User: How does a small helical protein hold a surface that is greasy in the middle and charged around the edge? A binder here must bury oily side chains without leaving charged or polar groups unpaired. The target is an anti-anti-sigma factor from Pseudonocardia, possibly one domain of it, and the binder is a 77-residue minibinder.
Target sequence: MPESSRLPDPGRPSGRGVRLRVTHLHPRPDVAVVAPVGEMDSVGAPAVADRVRELVGCCECLVLDMRRVTFLDAGGIHALLDGARAARAVTTRLLVVGLDPAFHRVLRICGVESELTLTGVADGERAAGVPLPAPDDDLPDTDPPETDLPETKRPDTDRPVAGA
Starting binder sequence: MEEFEEIMRVFYIIEREYRDRFPEYPELYEKYRAFMRKILRGDLTEEEERELIREFRDFLEDFFRRNGLGELLRFFQ

Predicted structure:
Amino acid sequence: MPESSRLPDPGRPSGRGVRLRVTHLHPRPDVAVVAPVGEMDSVGAPAVADRVRELVGCCECLVLDMRRVTFLDAGGIHALLDGARAARAVTTRLLVVGLDPAFHRVLRICGVESELTLTGVADGERAAGVPLPAPDDDLPDTDPPETDLPETKRPDTDRPVAGA
Amino acid sequence: MEEFEEIMRVFYIIEREYRDRFPEYPELYEKYRAFMRKILRGDLTEEEERELIREFRDFLEDFFRRNGLGELLRFFQ
């Protein structure tokens, strides 16, 4: 069994406390994309910072794709700042892309907006040299928000073409 | 806004050093998450937001005093 001792036990002390998944890929040898999915709070956000720290030494540009981040608090902001500092220390460019405007405003209120390079998705794609991955946001069994907004595409609404 | 920064700072400390030290943490955390969700929704006026932030800060001060967490009050000027 290769690396069986590397695979974690389900040693996560509280499965419910992990409302964040972190994926990453290398669309180019010198570019990494890290894509958190879920809530960047004090419980989940350290995994983002750790992943960024692991990757900054082996890439020239790291894109942090925040399009699927649904919650951001002090822990999340700290993880973003830790990542930015780690990237600066080794001259890796860190781009934070796809942040919801309301979250962007939270960074501004906290006075940390200038510590980060916040860009649109297109700039992140330009820096990566490839399109960013499509979001895969179907998390199993998260309590749906009260208005689990129309997530199902309802194109099947049959429209008589009547052209009226 | 300096009050919002104070709240964020104190919760960062609570999450790292205090959450296992008092049984009321789950209740506090739920209120904190509700507060953050209102901020993150982004549909408040500036005045509504300021009032929400001050109300939550006042709640935290009272909560810390009632639960033996007075040392955390140093984060509120």
What does the starting interface look like?

Expert: Every structure here is a model, and every verdict on binding is computed from such models; nothing has been measured. In the starting model, binder F4 packs against target V106, I109 and C110, while binder L40 sits on target F71, L72 and F103. Around them, binder R33 and R37 form salt bridges with the acidic target residues E39 and D41, and binder E49 pairs with target R105.

User: Start with binder F22, in a loop. What does F22L do?

Expert: The F22L mutant is inferior by the score, so the starting design stays in place. Neither F22 nor L22 has a steady contact with the target. The one recorded change is elsewhere: binder R33 now packs on target R19. That does not explain the loss, and the cause stays open.

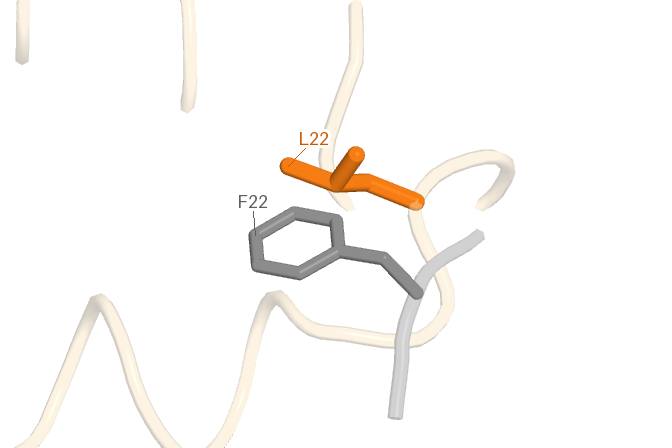
Close-up of F22L, with the old side chain gray and the new one orange; the target's residues, blue in these views, are too far away to be drawn. Throughout, dashed lines are the polar contacts of just the one model drawn; the text follows the consensus of the predictions, so the two can differ.

User: Binder Y32 lies on helix 2 and packs on target D73. What about Y32H?

Expert: Y32H is predicted to bind much more tightly, and it becomes the best design so far. H32 still packs on target D73, but it also reaches A74, and its side chain hydrogen-bonds to the A74 backbone. The pose shifts too: binder Y29 now packs on target D41 and V43, and the backbone of binder M8 bonds to target H78, though M8 gives up its packing on D73. A likely reason is that the smaller, polar ring fits here and finds a hydrogen bond that tyrosine lacks in the model.

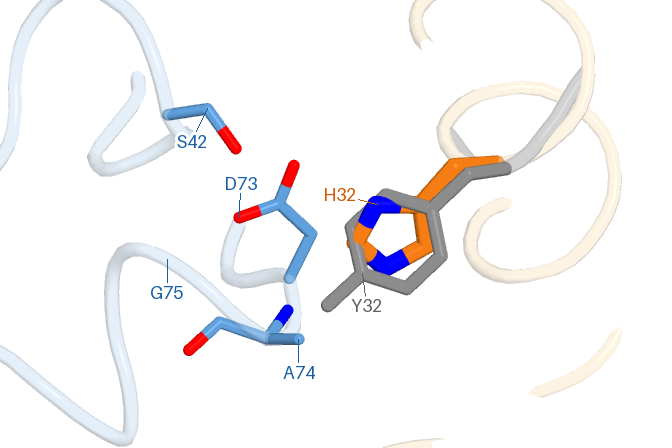
Close-up of Y32H, with the old binder laid onto the new pose and target residues S42, D73, A74 and G75 drawn.

User: Is it the ring or its polarity that counts there? Try H32F.

Expert: The predicted effect is strongly negative, and H32 is kept. F32 still packs on target D73 but loses both the packing on A74 and the hydrogen bond to its backbone. The pose moves, and the M8 backbone bond to target H78 disappears, although binder Y29 gains a hydrogen bond to D73. An aromatic ring alone seems not to be enough; phenylalanine has no polar group to offer beside an acidic residue and an exposed backbone.

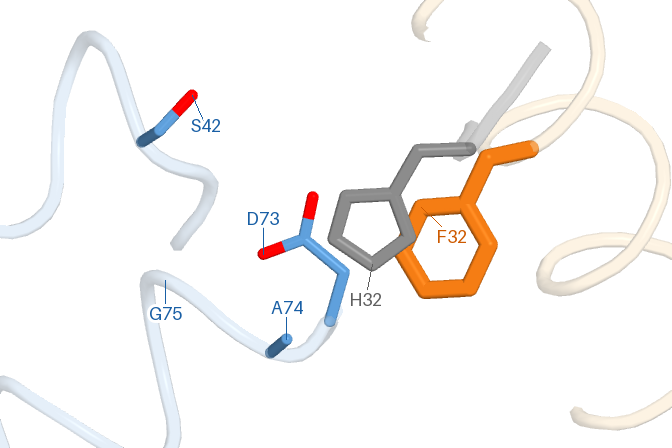
Close-up of H32F, with target residues S42, D73, A74 and G75 drawn.

User: Binder M8, on helix 1, packs on target A74 and C110. How does the M8Q mutant fare?

Expert: M8Q is computed to be highly unfavorable, so M8 remains. Q8 only grazes A74 and C110, and the backbone bond from position 8 to target H78 is gone. Binder H32 also loses its packing on A74, and binder M36 its packing on V106. The probable cause is polarity: glutamine is about as long as methionine but pays more to be buried against nonpolar neighbors.

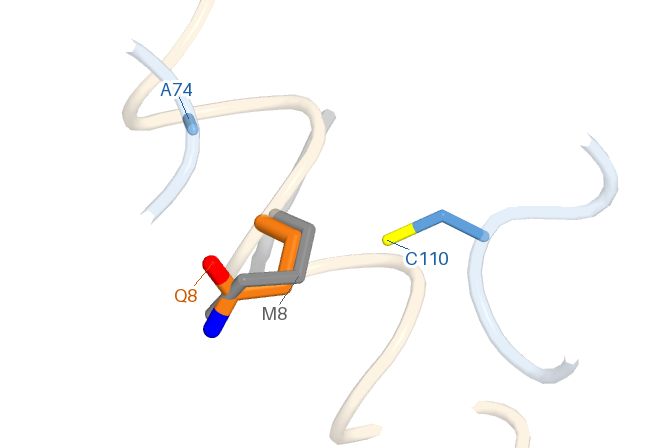
Close-up of M8Q, with the old binder laid onto the new pose and target residues A74 and C110 drawn.

User: One turn further along helix 1, binder Y12 packs on target H78. What does Y12R change?

Expert: Almost nothing: the mutant scores level with the best design so far and is not carried forward. R12 keeps the packing on H78 and adds a hydrogen bond to it, but it also brings a positive charge close to target R85. The gain and the repulsion may roughly cancel.

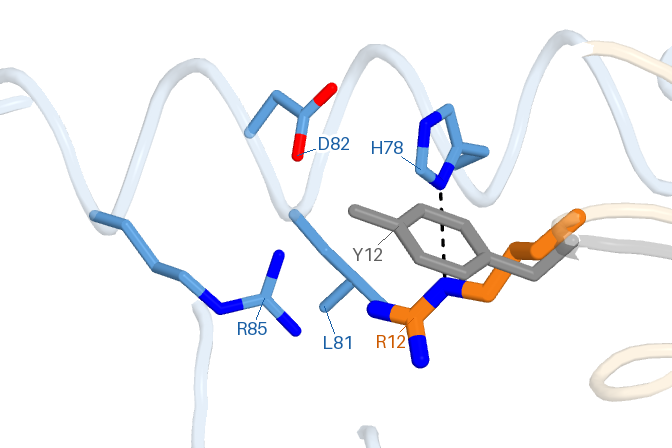
Close-up of Y12R, with target residues H78, L81, D82 and R85 drawn.

User: Binder E5 sits at the edge of target C110. Does shortening it with E5D matter?

Expert: Yes, E5D is predicted to bind more weakly, and E5 stays. Both side chains only brush C110, and the charge is the same. The pose shifts, but no listed contact accounts for the drop, so the shorter side chain can't be blamed with confidence.

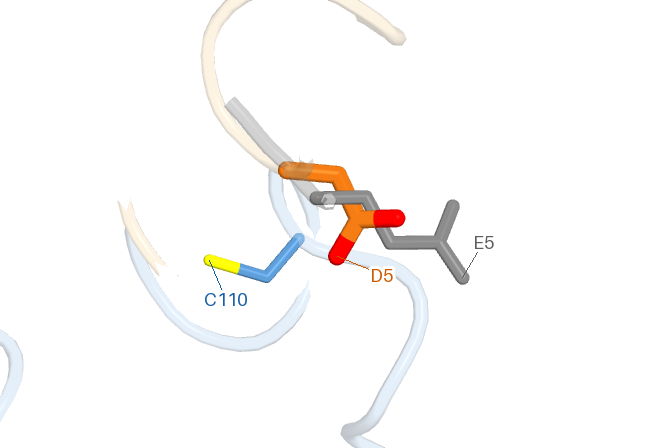
Close-up of E5D, with target residue C110 drawn.

User: Now helix 2, where binder R37 pairs with target E39 and lies on F71. What happens with R37Q?

Expert: The edit is unfavorable by the predictions, and R37 is retained. Q37 still packs on target F71, but the salt bridge to E39 is lost. Glutamine is polar yet uncharged, so the missing charge pair is the likeliest reason.

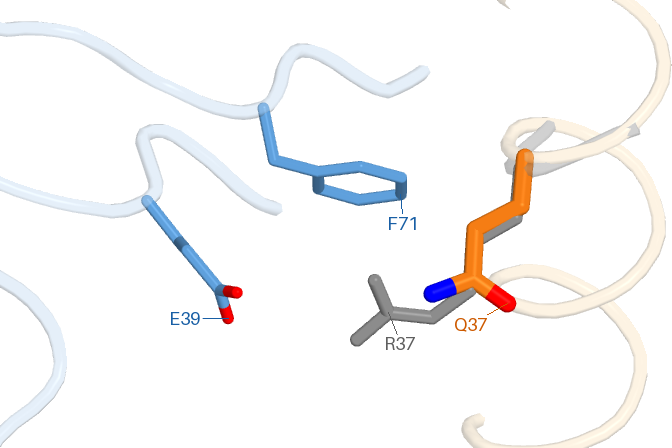
Close-up of R37Q, with target residues E39 and F71 drawn.

User: Binder L40 fills a pocket formed by target F71, L72, A102 and F103. What does L40A do?

Expert: This mutant is far inferior by the score, and L40 is kept. A40 loses F71 and L72 and barely meets A102 and F103. As the pose shifts, three other binder contacts go: the M8 backbone bond to H78, the E15 hydrogen bond to S42 and the M36 packing on V106. Alanine is probably too small to fill the greasy space.

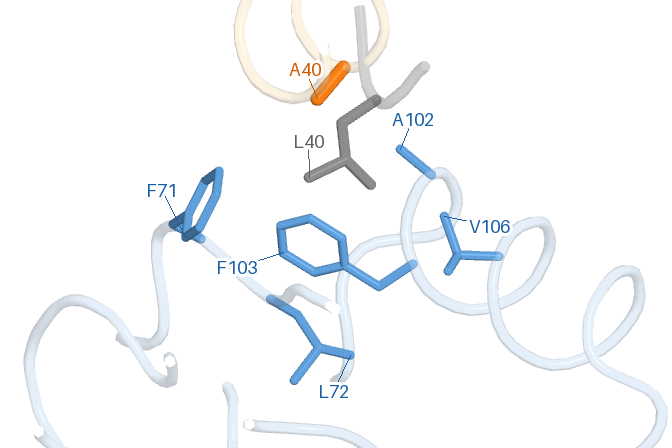
Close-up of L40A, with target residues F71, L72, A102, F103 and V106 drawn.

User: Back to binder R37. If F71 is its neighbor, how does a greasy R37L do?

Expert: It is predicted to bind much more weakly, so the arginine stays. L37 packs on target F71 just as R37 does, but it cannot pair with E39. The pose shifts, and a new hydrogen bond from binder Y25 to target S42 does not make up for it. Losing the charge beside an acidic residue again looks costly, and here no polar group replaces it.

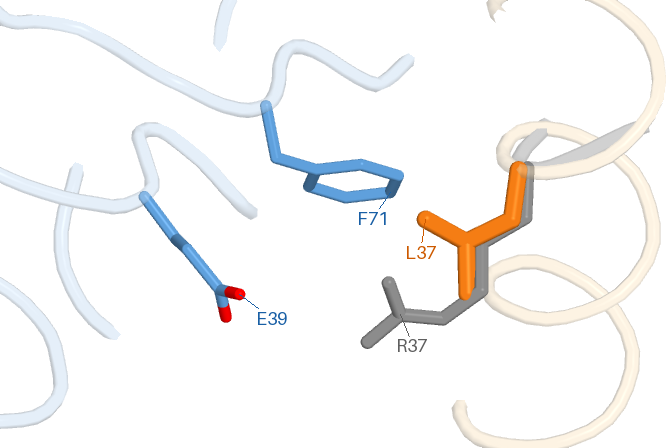
Close-up of R37L, with target residues E39 and F71 drawn.

User: Binder R21 has no steady contact with the target. What does R21V do?

Expert: The predicted effect is strongly negative, and R21 is kept. V21 doesn't touch the target either, but the pose shifts and binder H32 loses its packing on target A74. That lost contact may be part of the story; how a distant edit causes it is not clear from the contacts.

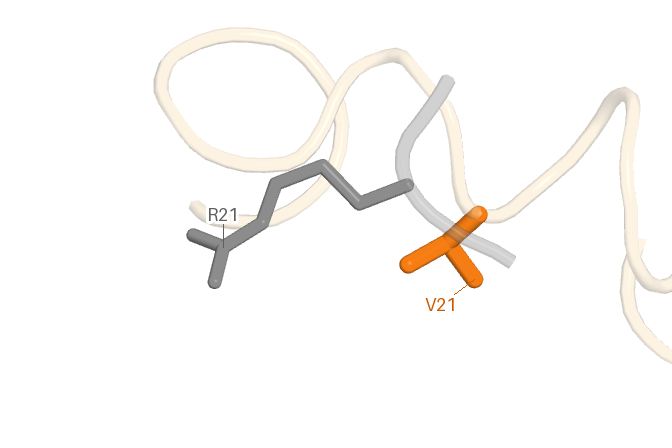
Close-up of R21V, with the old binder laid onto the new pose and no target residue close enough to be drawn.

User: Binder R9 also lacks a steady contact. What about reversing its charge with R9D?

Expert: R9D is computed to be favorable, and it joins Y32H in the best design so far. D9 makes only a light contact with target H78. An acidic group may suit a histidine better than a basic one does, but so slight a touch makes this a tentative explanation.

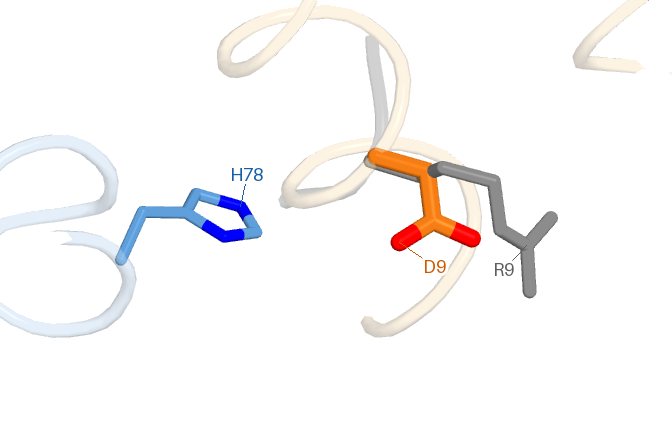
Close-up of R9D, with target residue H78 drawn.

User: With that edit in place, what does M8I do?

Expert: The M8I mutant is superior by the score and becomes the best design so far. I8 keeps the contacts with target A74 and C110 and the backbone bond to H78, and it adds packing on I77 and H78. A branched, nonpolar side chain seems to fill this spot well, which agrees with the poor result for polar Q8.

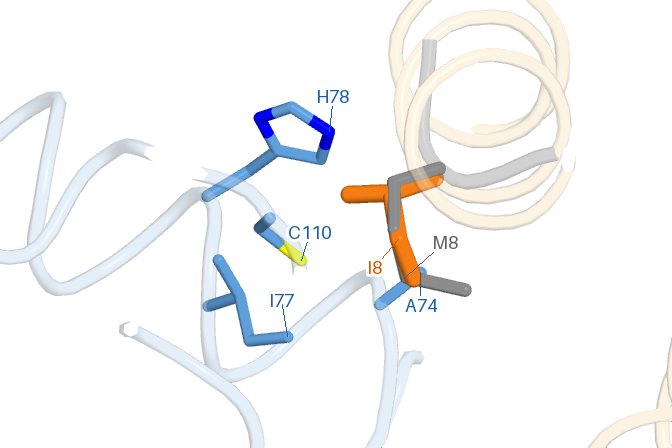
Close-up of M8I, with target residues A74, I77, H78 and C110 drawn.

User: Binder E5 now packs on target C110. How does E5R compare?

Expert: It comes out about even, so E5 is left in place. R5 still packs on C110 and its side chain gains a hydrogen bond to the C110 backbone, while binder L40 loses its packing on target L72. One change may offset the other. The sign of the charge appears to matter little here.

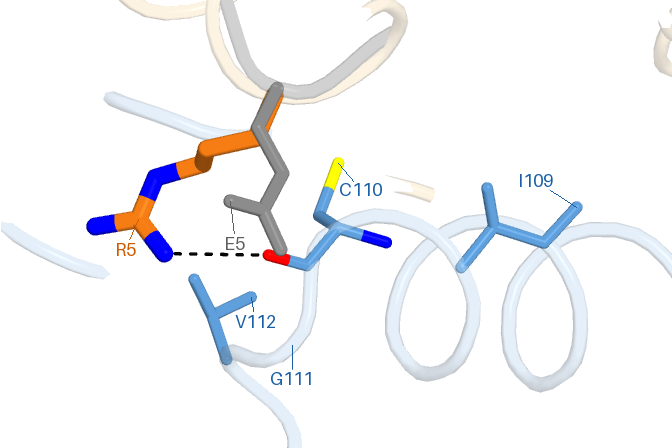
Close-up of E5R, with target residues I109, C110, G111 and V112 drawn.

User: And L40I, which keeps the size of L40 but changes its shape?

Expert: There is no real difference in the prediction, and L40 stays. I40 holds on to target F71 and F103 but gives up L72, A102 and V106, and binder M36 also loses V106. Fewer contacts would suggest a penalty, yet none appears; perhaps enough greasy bulk remains.

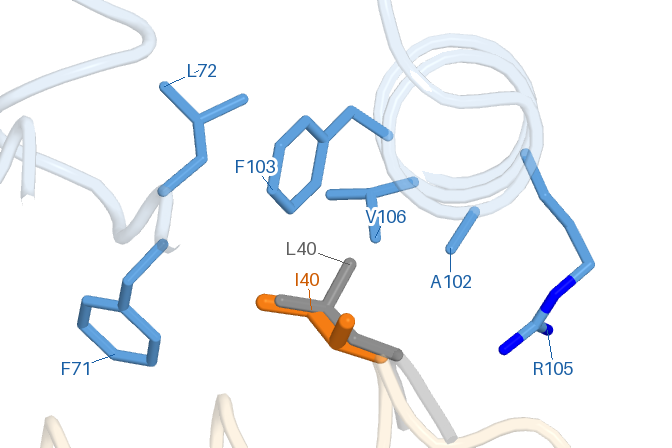
Close-up of L40I, with target residues F71, L72, A102, F103, R105 and V106 drawn.

User: Binder F4 packs on target V106, I109 and C110. What does F4N do?

Expert: F4N is computed to be highly unfavorable, and F4 is kept. N4 hydrogen-bonds to the I109 backbone and still packs on C110, but the packing on V106 and I109 is gone. The pose shifts, costing the backbone bonds from binder M1 to I109 and from I8 to H78. One new hydrogen bond probably can't repay the loss of a large aromatic side chain from a nonpolar patch.

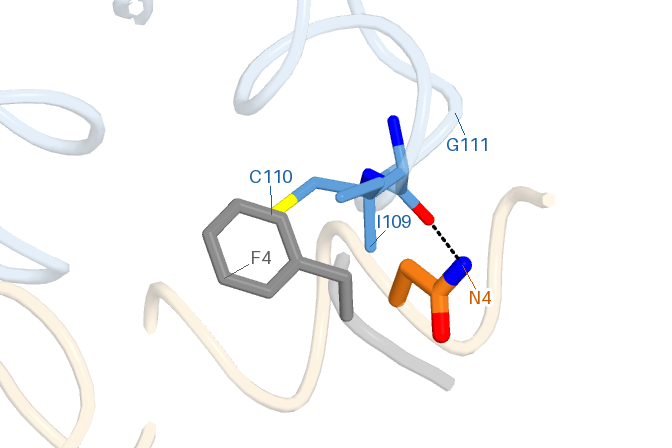
Close-up of F4N, with the old binder laid onto the new pose and target residues I109, C110 and G111 drawn.

User: Which design stands at the end, and what does this target want from a binder?

Expert: The overall best carries Y32H/R9D/M8I and is predicted to bind far more tightly than the start.
Final binder sequence: MEEFEEIIDVFYIIEREYRDRFPEYPELYEKHRAFMRKILRGDLTEEEERELIREFRDFLEDFFRRNGLGELLRFFQ

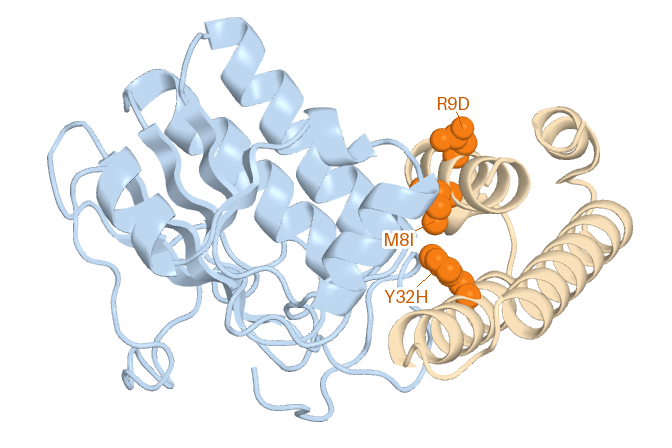
The whole final complex, with the target pale blue, the binder pale orange and the side chains that differ from the start shown as orange spheres.

The predictions favor nonpolar bulk at three binder positions: F4 against target V106, I109 and C110; I8 against A74, I77, H78 and C110; and L40 in the pocket around F71 and F103, where isoleucine does as well but alanine fails. They favor a polar ring at position 32, where histidine beats both tyrosine and phenylalanine beside D73 and A74, and a positive charge at position 37, facing E39.

Other positions give softer lessons. Aspartate is preferred to arginine at position 9, for reasons that remain tentative. Position 12 accepts tyrosine or arginine, and position 5 accepts glutamate or arginine but not, it seems, aspartate. Binder R33 and E49 form salt bridges in the final model, but no edit tests them.

What to avoid is a polar side chain at position 4 or 8, a cut in size at position 40, and an uncharged residue at position 37. Nor is a residue free to change just because it misses the target: F22L and R21V both score worse, without a clear explanation from the contacts.